# Mutating a minibinder against a winged helix-turn-helix transcriptional regulator

The binder covered a mixed surface on its target, a winged helix-turn-helix transcriptional regulator: a helix rich in acidic residues, beside loops bearing hydrophobic side chains and lysines. The 69-residue starting design met this surface with its first and third helices. All structures and outcomes below came from computation and remain unverified by experiment.

Target: MRLSDIERKIVECFKNAESRDLSINEVAKLAGISRITASKYIEVLCARGILVHTRRIGKAKMFKIAPEYEKAKATAESKEEKPTIKVEFLKSFLKYRAGQTVLLEEDEAREYIKSGIAREKKV

Starting design: SPMEEMRREARIRRALRLLAIRYLHVKEAGPSAGNKRTLRMLRRAMERLIRQAAPSNQRAKDVDAYLNQ

The predicted pose of the binder on its target:
Amino acid sequence: MRLSDIERKIVECFKNAESRDLSINEVAKLAGISRITASKYIEVLCARGILVHTRRIGKAKMFKIAPEYEKAKATAESKEEKPTIKVEFLKSFLKYRAGQTVLLEEDEAREYIKSGIAREKKV
Amino acid sequence: SPMEEMRREARIRRALRLLAIRYLHVKEAGPSAGNKRTLRMLRRAMERLIRQAAPSNQRAKDVDAYLNQ
């Protein structure tokens, strides 16, 4: 999910608050933007499911990062597809055995190839 | 935050990978007083990272098993 620079600043304010909700005025002060701009972007971020309204303190609406957005973001990051390389191990190492062919993430595979523990197996 | 925890665990996985590679290479170089000292230092560094790793960190489990075989 792509965020503009202003949206990124606002989300960062909420991350720094460590799940404490914030008012529009607090966000404006923290992000260095007008209250009108903060209100506009907070409304947009709520519509996108990134923020939620939590409670009202007096007439001030309070907001925080939506728990479901934080869970979905963490899950997507852990499931992000990364380039892989098929390698054949030349030496037994960790759980791998000499002669074994394994698909590994590119950065890991290239380290094993560089250090002589494995070789790339193209096809 | 969950993102910071994921990045921390990734750093531990990378550090353990590099230390384990060095451990294998020093072990293959054969026994000497210097090599034995280096293996002990590398083992201690890996054990510290294993203790810091989350229970779900599979690299830490694999390295731990490797060190105790």

Each mutant was compared with the parent sequence, the best design up to that point. Mutations always refer to the binder.

## The target's loops and acidic helix

D62→I replaced an aspartate in the binder's third helix that formed a salt bridge with target K95. The mutation was predicted to destabilize the complex severely. No reliable binding arrangement emerged, plausibly because isoleucine cannot pair with the lysine's charge.

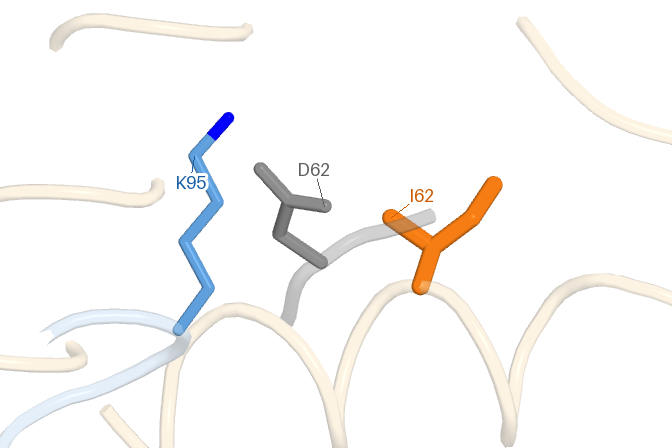
D62→I overlaid on the parent's pose near target K95, with the old side chain gray, the new one orange and target residues blue. These views use one predicted model apiece and draw its polar contacts as dashes; the text goes by what most predictions agree on, which may be fewer bonds.

I21→T changed a first-helix residue nestled among target F93, E111, Y112 and I117. This mutant was predicted to bind more weakly. Its placement was uncertain, and the smaller, more polar threonine probably filled this largely hydrophobic site less well.

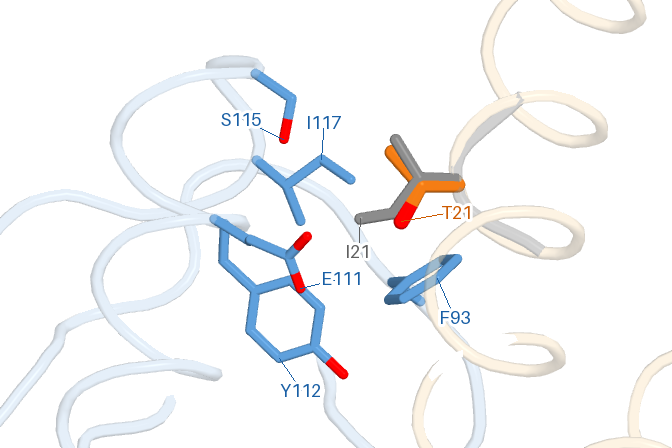
I21→T overlaid on the parent's pose, with target F93, E111, Y112, S115 and I117.

R17→H altered an arginine that lay against target E108, E111 and Y112 and formed a salt bridge with E111. The result was a poorer predicted binder. It could not be positioned with confidence; a rigid, mostly neutral ring may have reproduced neither arginine's charge pairing nor the fit of its aliphatic stem.

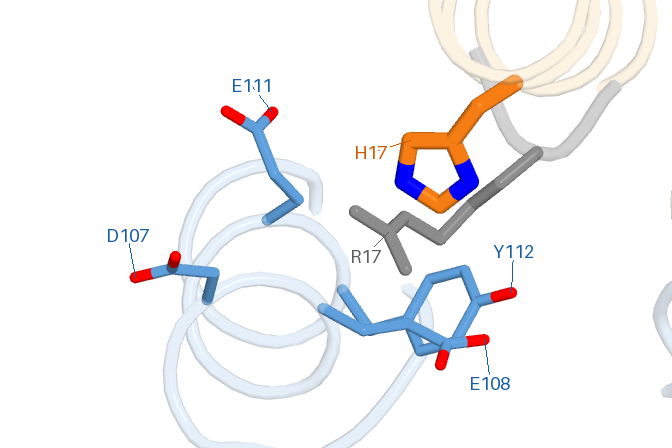
R17→H beside target D107, E108, E111 and Y112.

Y66→V removed a third-helix ring that rested on target F93 and L94. Binding was predicted to be much weaker. The model found no dependable pose, and valine was probably too short to cover these loop residues.

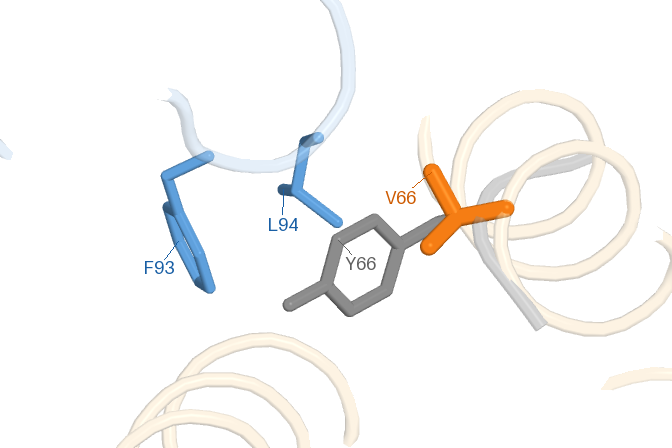
Y66→V overlaid on the parent's pose near target F93 and L94.

R17→L substituted leucine for the arginine that touched target E108, E111 and Y112. It was predicted to stabilize the complex greatly, and the mutant became the parent sequence. Leucine kept those neighbors, while binder R14 took over the salt bridge to E111. The site appeared to suit a nonpolar side chain against the tyrosine ring and glutamate stems, with the charge supplied from a helical turn away.

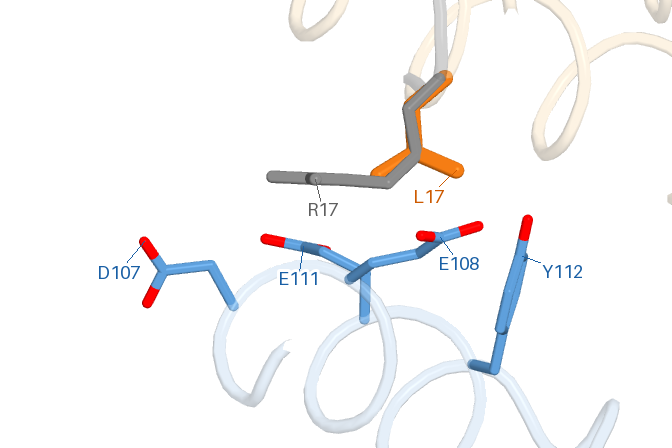
R17→L beside target D107, E108, E111 and Y112.

## The target's loop from K91 to K95 and its neighbors

E28→N and Y66→L together replaced the salt-bridge partner of target K91 and the ring on target F93 and L94. The double mutant was a far poorer predicted binder. N28 made no lasting contact, and L66 reached only L94. Either loss could have been responsible.

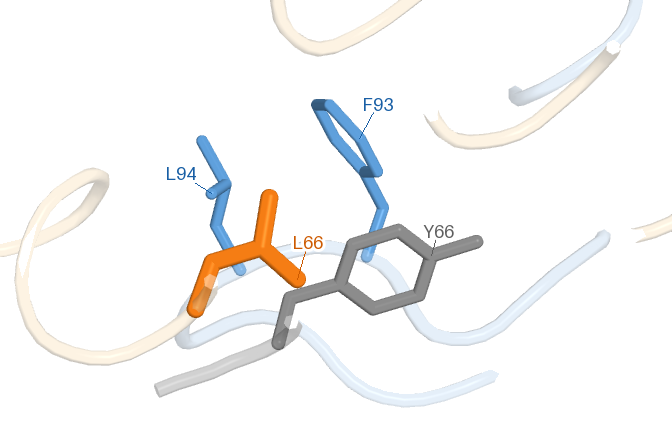
Y66→L beside target F93 and L94.

R59→F, which replaced an arginine paired with target E108, was combined with Y66→F at the contact with target F93 and L94. Predicted binding was essentially unchanged, and the parent sequence was retained. F66 preserved the tyrosine's contacts, F59 touched L94, and binder R13 gained salt bridges to target E105 and E108. The tyrosine hydroxyl seemed dispensable, although opposing effects could have canceled.

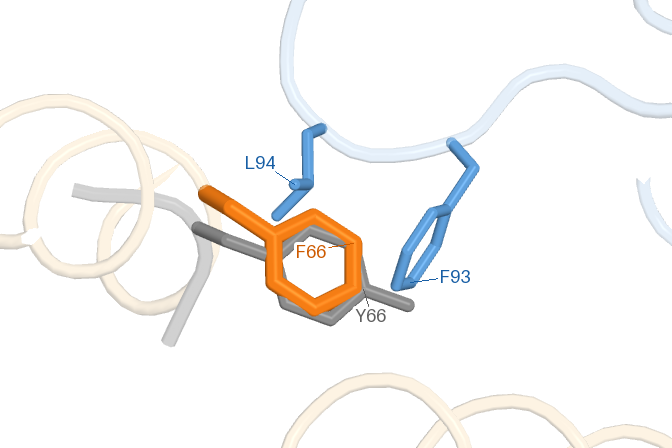
Y66→F beside target F93 and L94.

I21→T was next paired with D62→F, altering both the contact around target F93 and Y112 and the salt bridge to target K95. The pair was predicted to destabilize the complex strongly. No trustworthy pose resulted, in keeping with the earlier single mutations at both positions.

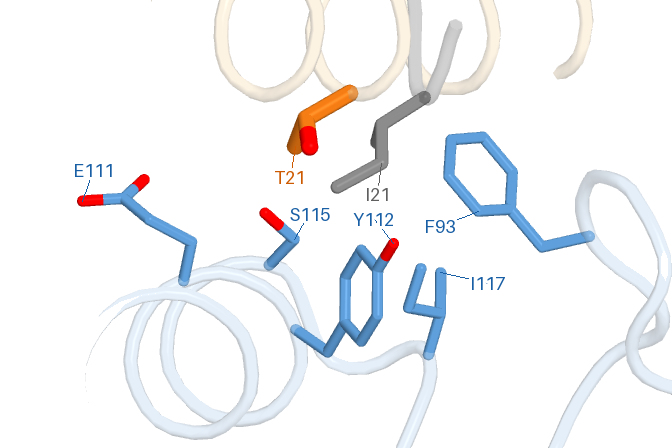
I21→T with target F93, E111, Y112, S115 and I117.

L24→F enlarged a first-helix residue that contacted target F93 and I117. The mutant was predicted to bind about as tightly as the parent sequence and was not carried forward. The ring kept both contacts and also reached target K91, so the site apparently had room for it without rewarding the extra bulk.

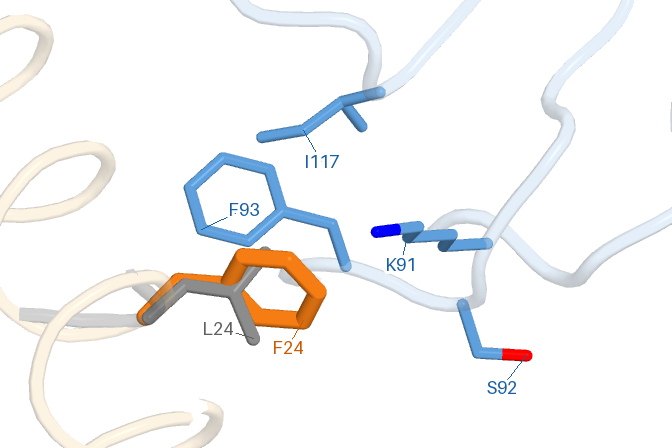
L24→F with target K91, S92, F93 and I117, the old binder overlaid on the new pose.

## Around target E108, E111 and F93

R14→A and L18→M changed two neighbors of target E111, the first its salt-bridge partner and the second a nonpolar contact. Together they were predicted to weaken binding. Neither new residue engaged the target consistently, and binder I21 also lost touch with E111. Removing the charge pair was a plausible cause, but the mutations were not tested separately.

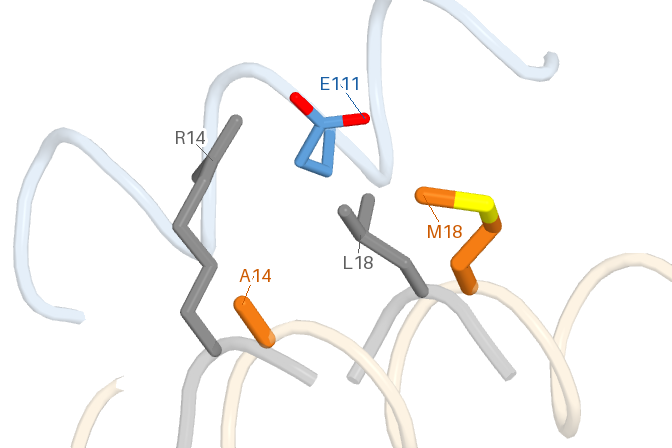
L18→M and R14→A near target E111.

L24→F, at the contact with target F93 and I117, was then combined with R59→M, which replaced the arginine paired with target E108. This mutant was a better predicted binder and became the parent sequence, carrying both mutations forward. F24 again reached target K91, M59 lay against E108, and binder R13 gained salt bridges to target E105 and E108. Because L24→F alone had been neutral, the gain likely came from R59→M or from the combination. Removing R59 may have opened the acidic patch to R13, but the same bridges had appeared in the R59→F mutant with no net benefit, so they were not a full explanation.

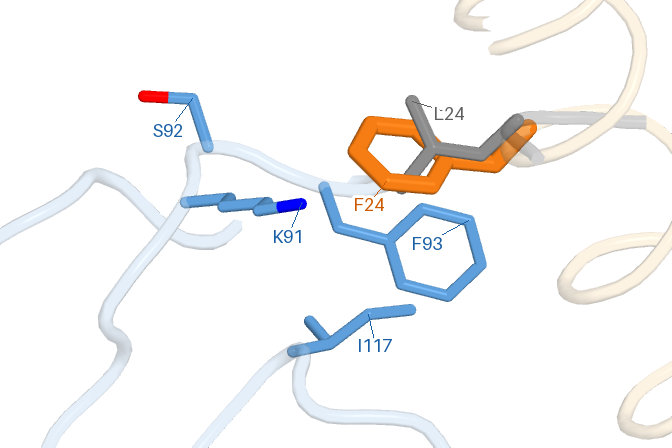
L24→F with target K91, S92, F93 and I117.

L18→R and M59→Y replaced nonpolar residues that touched target E111 and E108, respectively. The complex was predicted to be less stable. R18 only grazed E111 despite its opposite charge, while Y59 traded E108 for contact with target L94 and a hydrogen bond to target Y112. The new interactions apparently did not offset the lost ones, though neither mutation was isolated.

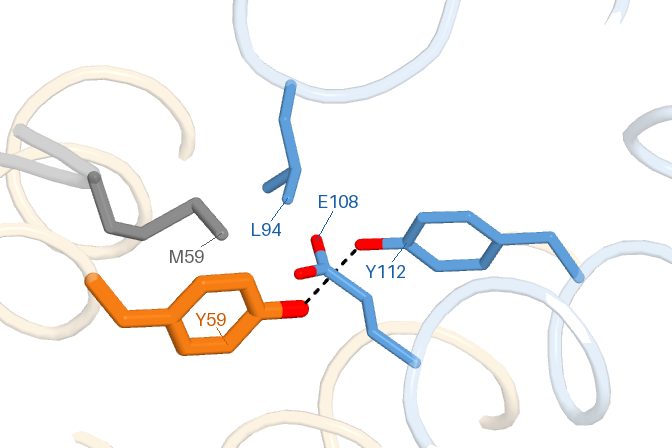
M59→Y with target L94, E108 and Y112.

D62→A shortened the residue paired with target K95. The mutant was predicted to bind more weakly. Alanine lost the lysine and merely brushed target L94. Since even a small side chain was unfavorable, the missing charge explained the results at this position better than crowding did.

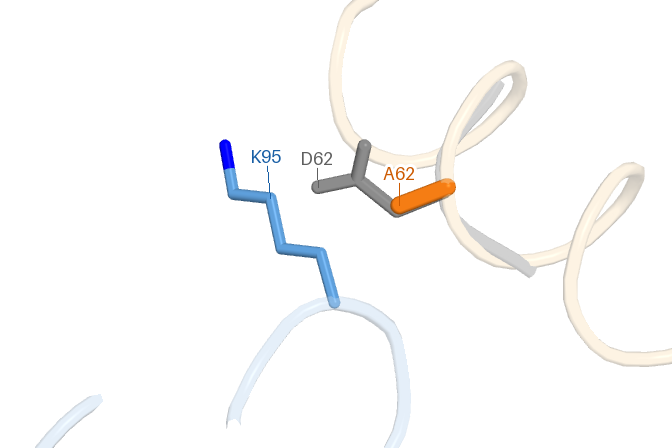
D62→A near target K95.

## The binder's first helix along the acidic patch and loop

R13→E reversed the charge of an arginine that by then bridged to target E105, D107 and E108. This was predicted to destabilize the complex. E13 held no steady contact, probably because the acidic patch repelled it. The binder shifted, bringing its M6 against target A76 and drawing its M59 away from E108.

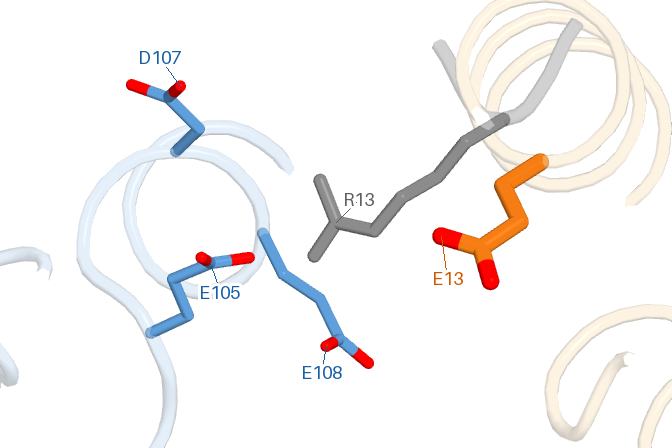
R13→E near target E105, D107 and E108.

A20→Q lengthened a small residue that sat against target F93. It gave a poorer predicted binder. Q20 touched both F93 and L94, and binder H25 gained contact with target I117, but binder Y66 lost F93. The longer polar side chain may have intruded between these aromatic rings.

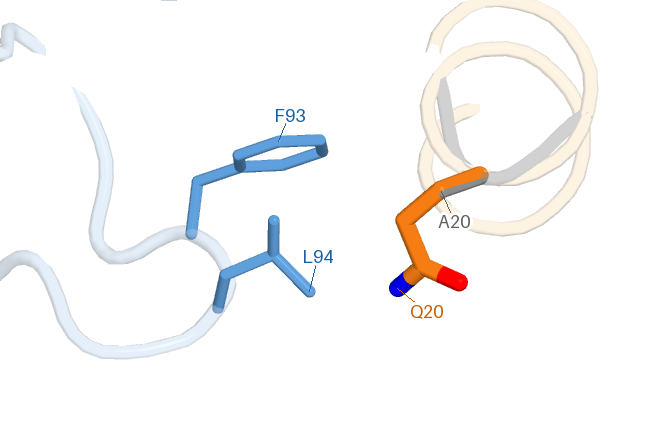
A20→Q with target F93 and L94, the old binder overlaid on the new pose.

R13→S and E28→D shortened the partners of the target's acidic patch and of its K91, respectively. Weaker binding was predicted. S13 made no persistent contact, whereas D28 kept the salt bridge but lost the close packing against K91. The loss of R13 was a likely contributor, although the shorter acid may also have mattered.

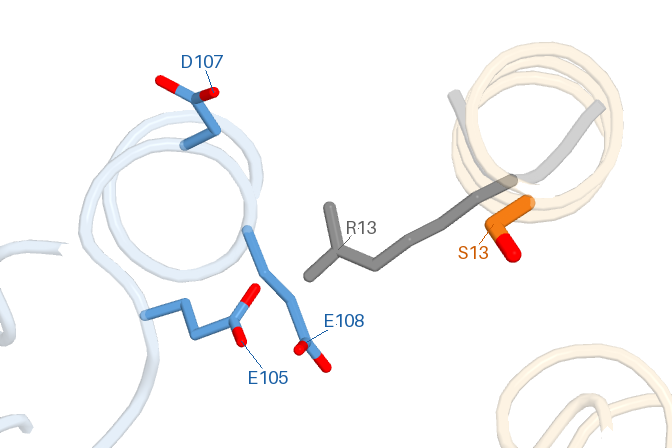
R13→S near target E105, D107 and E108.

M3→Q changed a residue that scarcely reached target A74, and L17→K replaced the leucine against target E108, E111 and Y112. The mutant was predicted to bind far more weakly. Q3 only skimmed target E70. K17 kept leucine's neighbors, but binder R13 lost its bridges to E105 and E108, and binder R14 lost its bridge to E111. A positive charge at position 17 may have competed with those arginines, as the result for R17→L had suggested, though an effect of M3→Q could not be excluded.

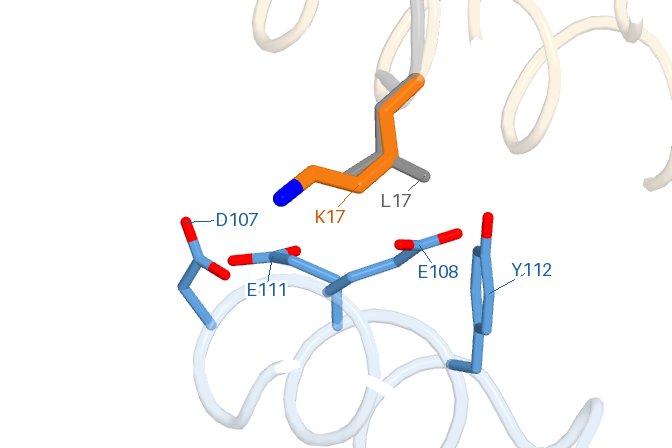
L17→K with target D107, E108, E111 and Y112, the old binder overlaid on the new pose.

## The complete interface

The best design carried R17→L, L24→F and R59→M. It was predicted to bind much more tightly than the starting design, with a confidently modelled interface.

Final design: SPMEEMRREARIRRALLLLAIRYFHVKEAGPSAGNKRTLRMLRRAMERLIRQAAPSNQMAKDVDAYLNQ

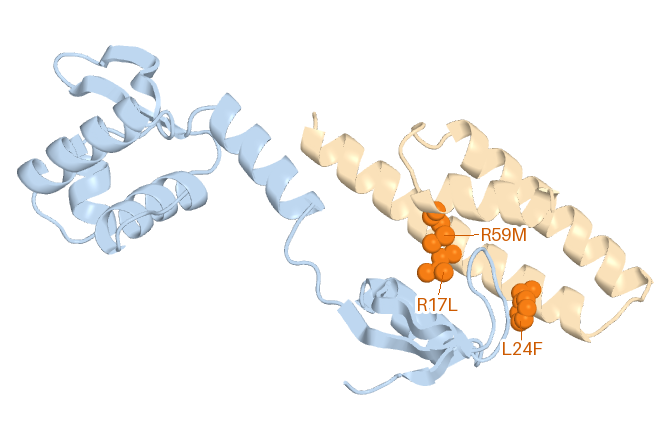
The final complex, with the target pale blue, the binder pale orange and side chains that differ from the start as orange spheres.

The predictions favored a nonpolar center flanked by complementary charges. In the center, the binder did best with leucine at 17 against target Y112, isoleucine at 21 among target F93, Y112 and I117, a small residue at 20, and an aromatic ring at 66 over target F93 and L94. Position 24 accepted leucine or phenylalanine. Methionine at 59 and leucine at 18 were the preferred contacts for target E108 and E111, on evidence from double mutants.

Around that center, the predictions favored binder R13 facing target E105, D107 and E108, and binder D62 facing target K95. Less directly, they supported binder R14 for target E111 and binder E28 for target K91. They argued against losing these charge pairs, shrinking 21 or 66, placing a long polar residue at 20, or putting a basic residue at 17, despite its acidic neighbors.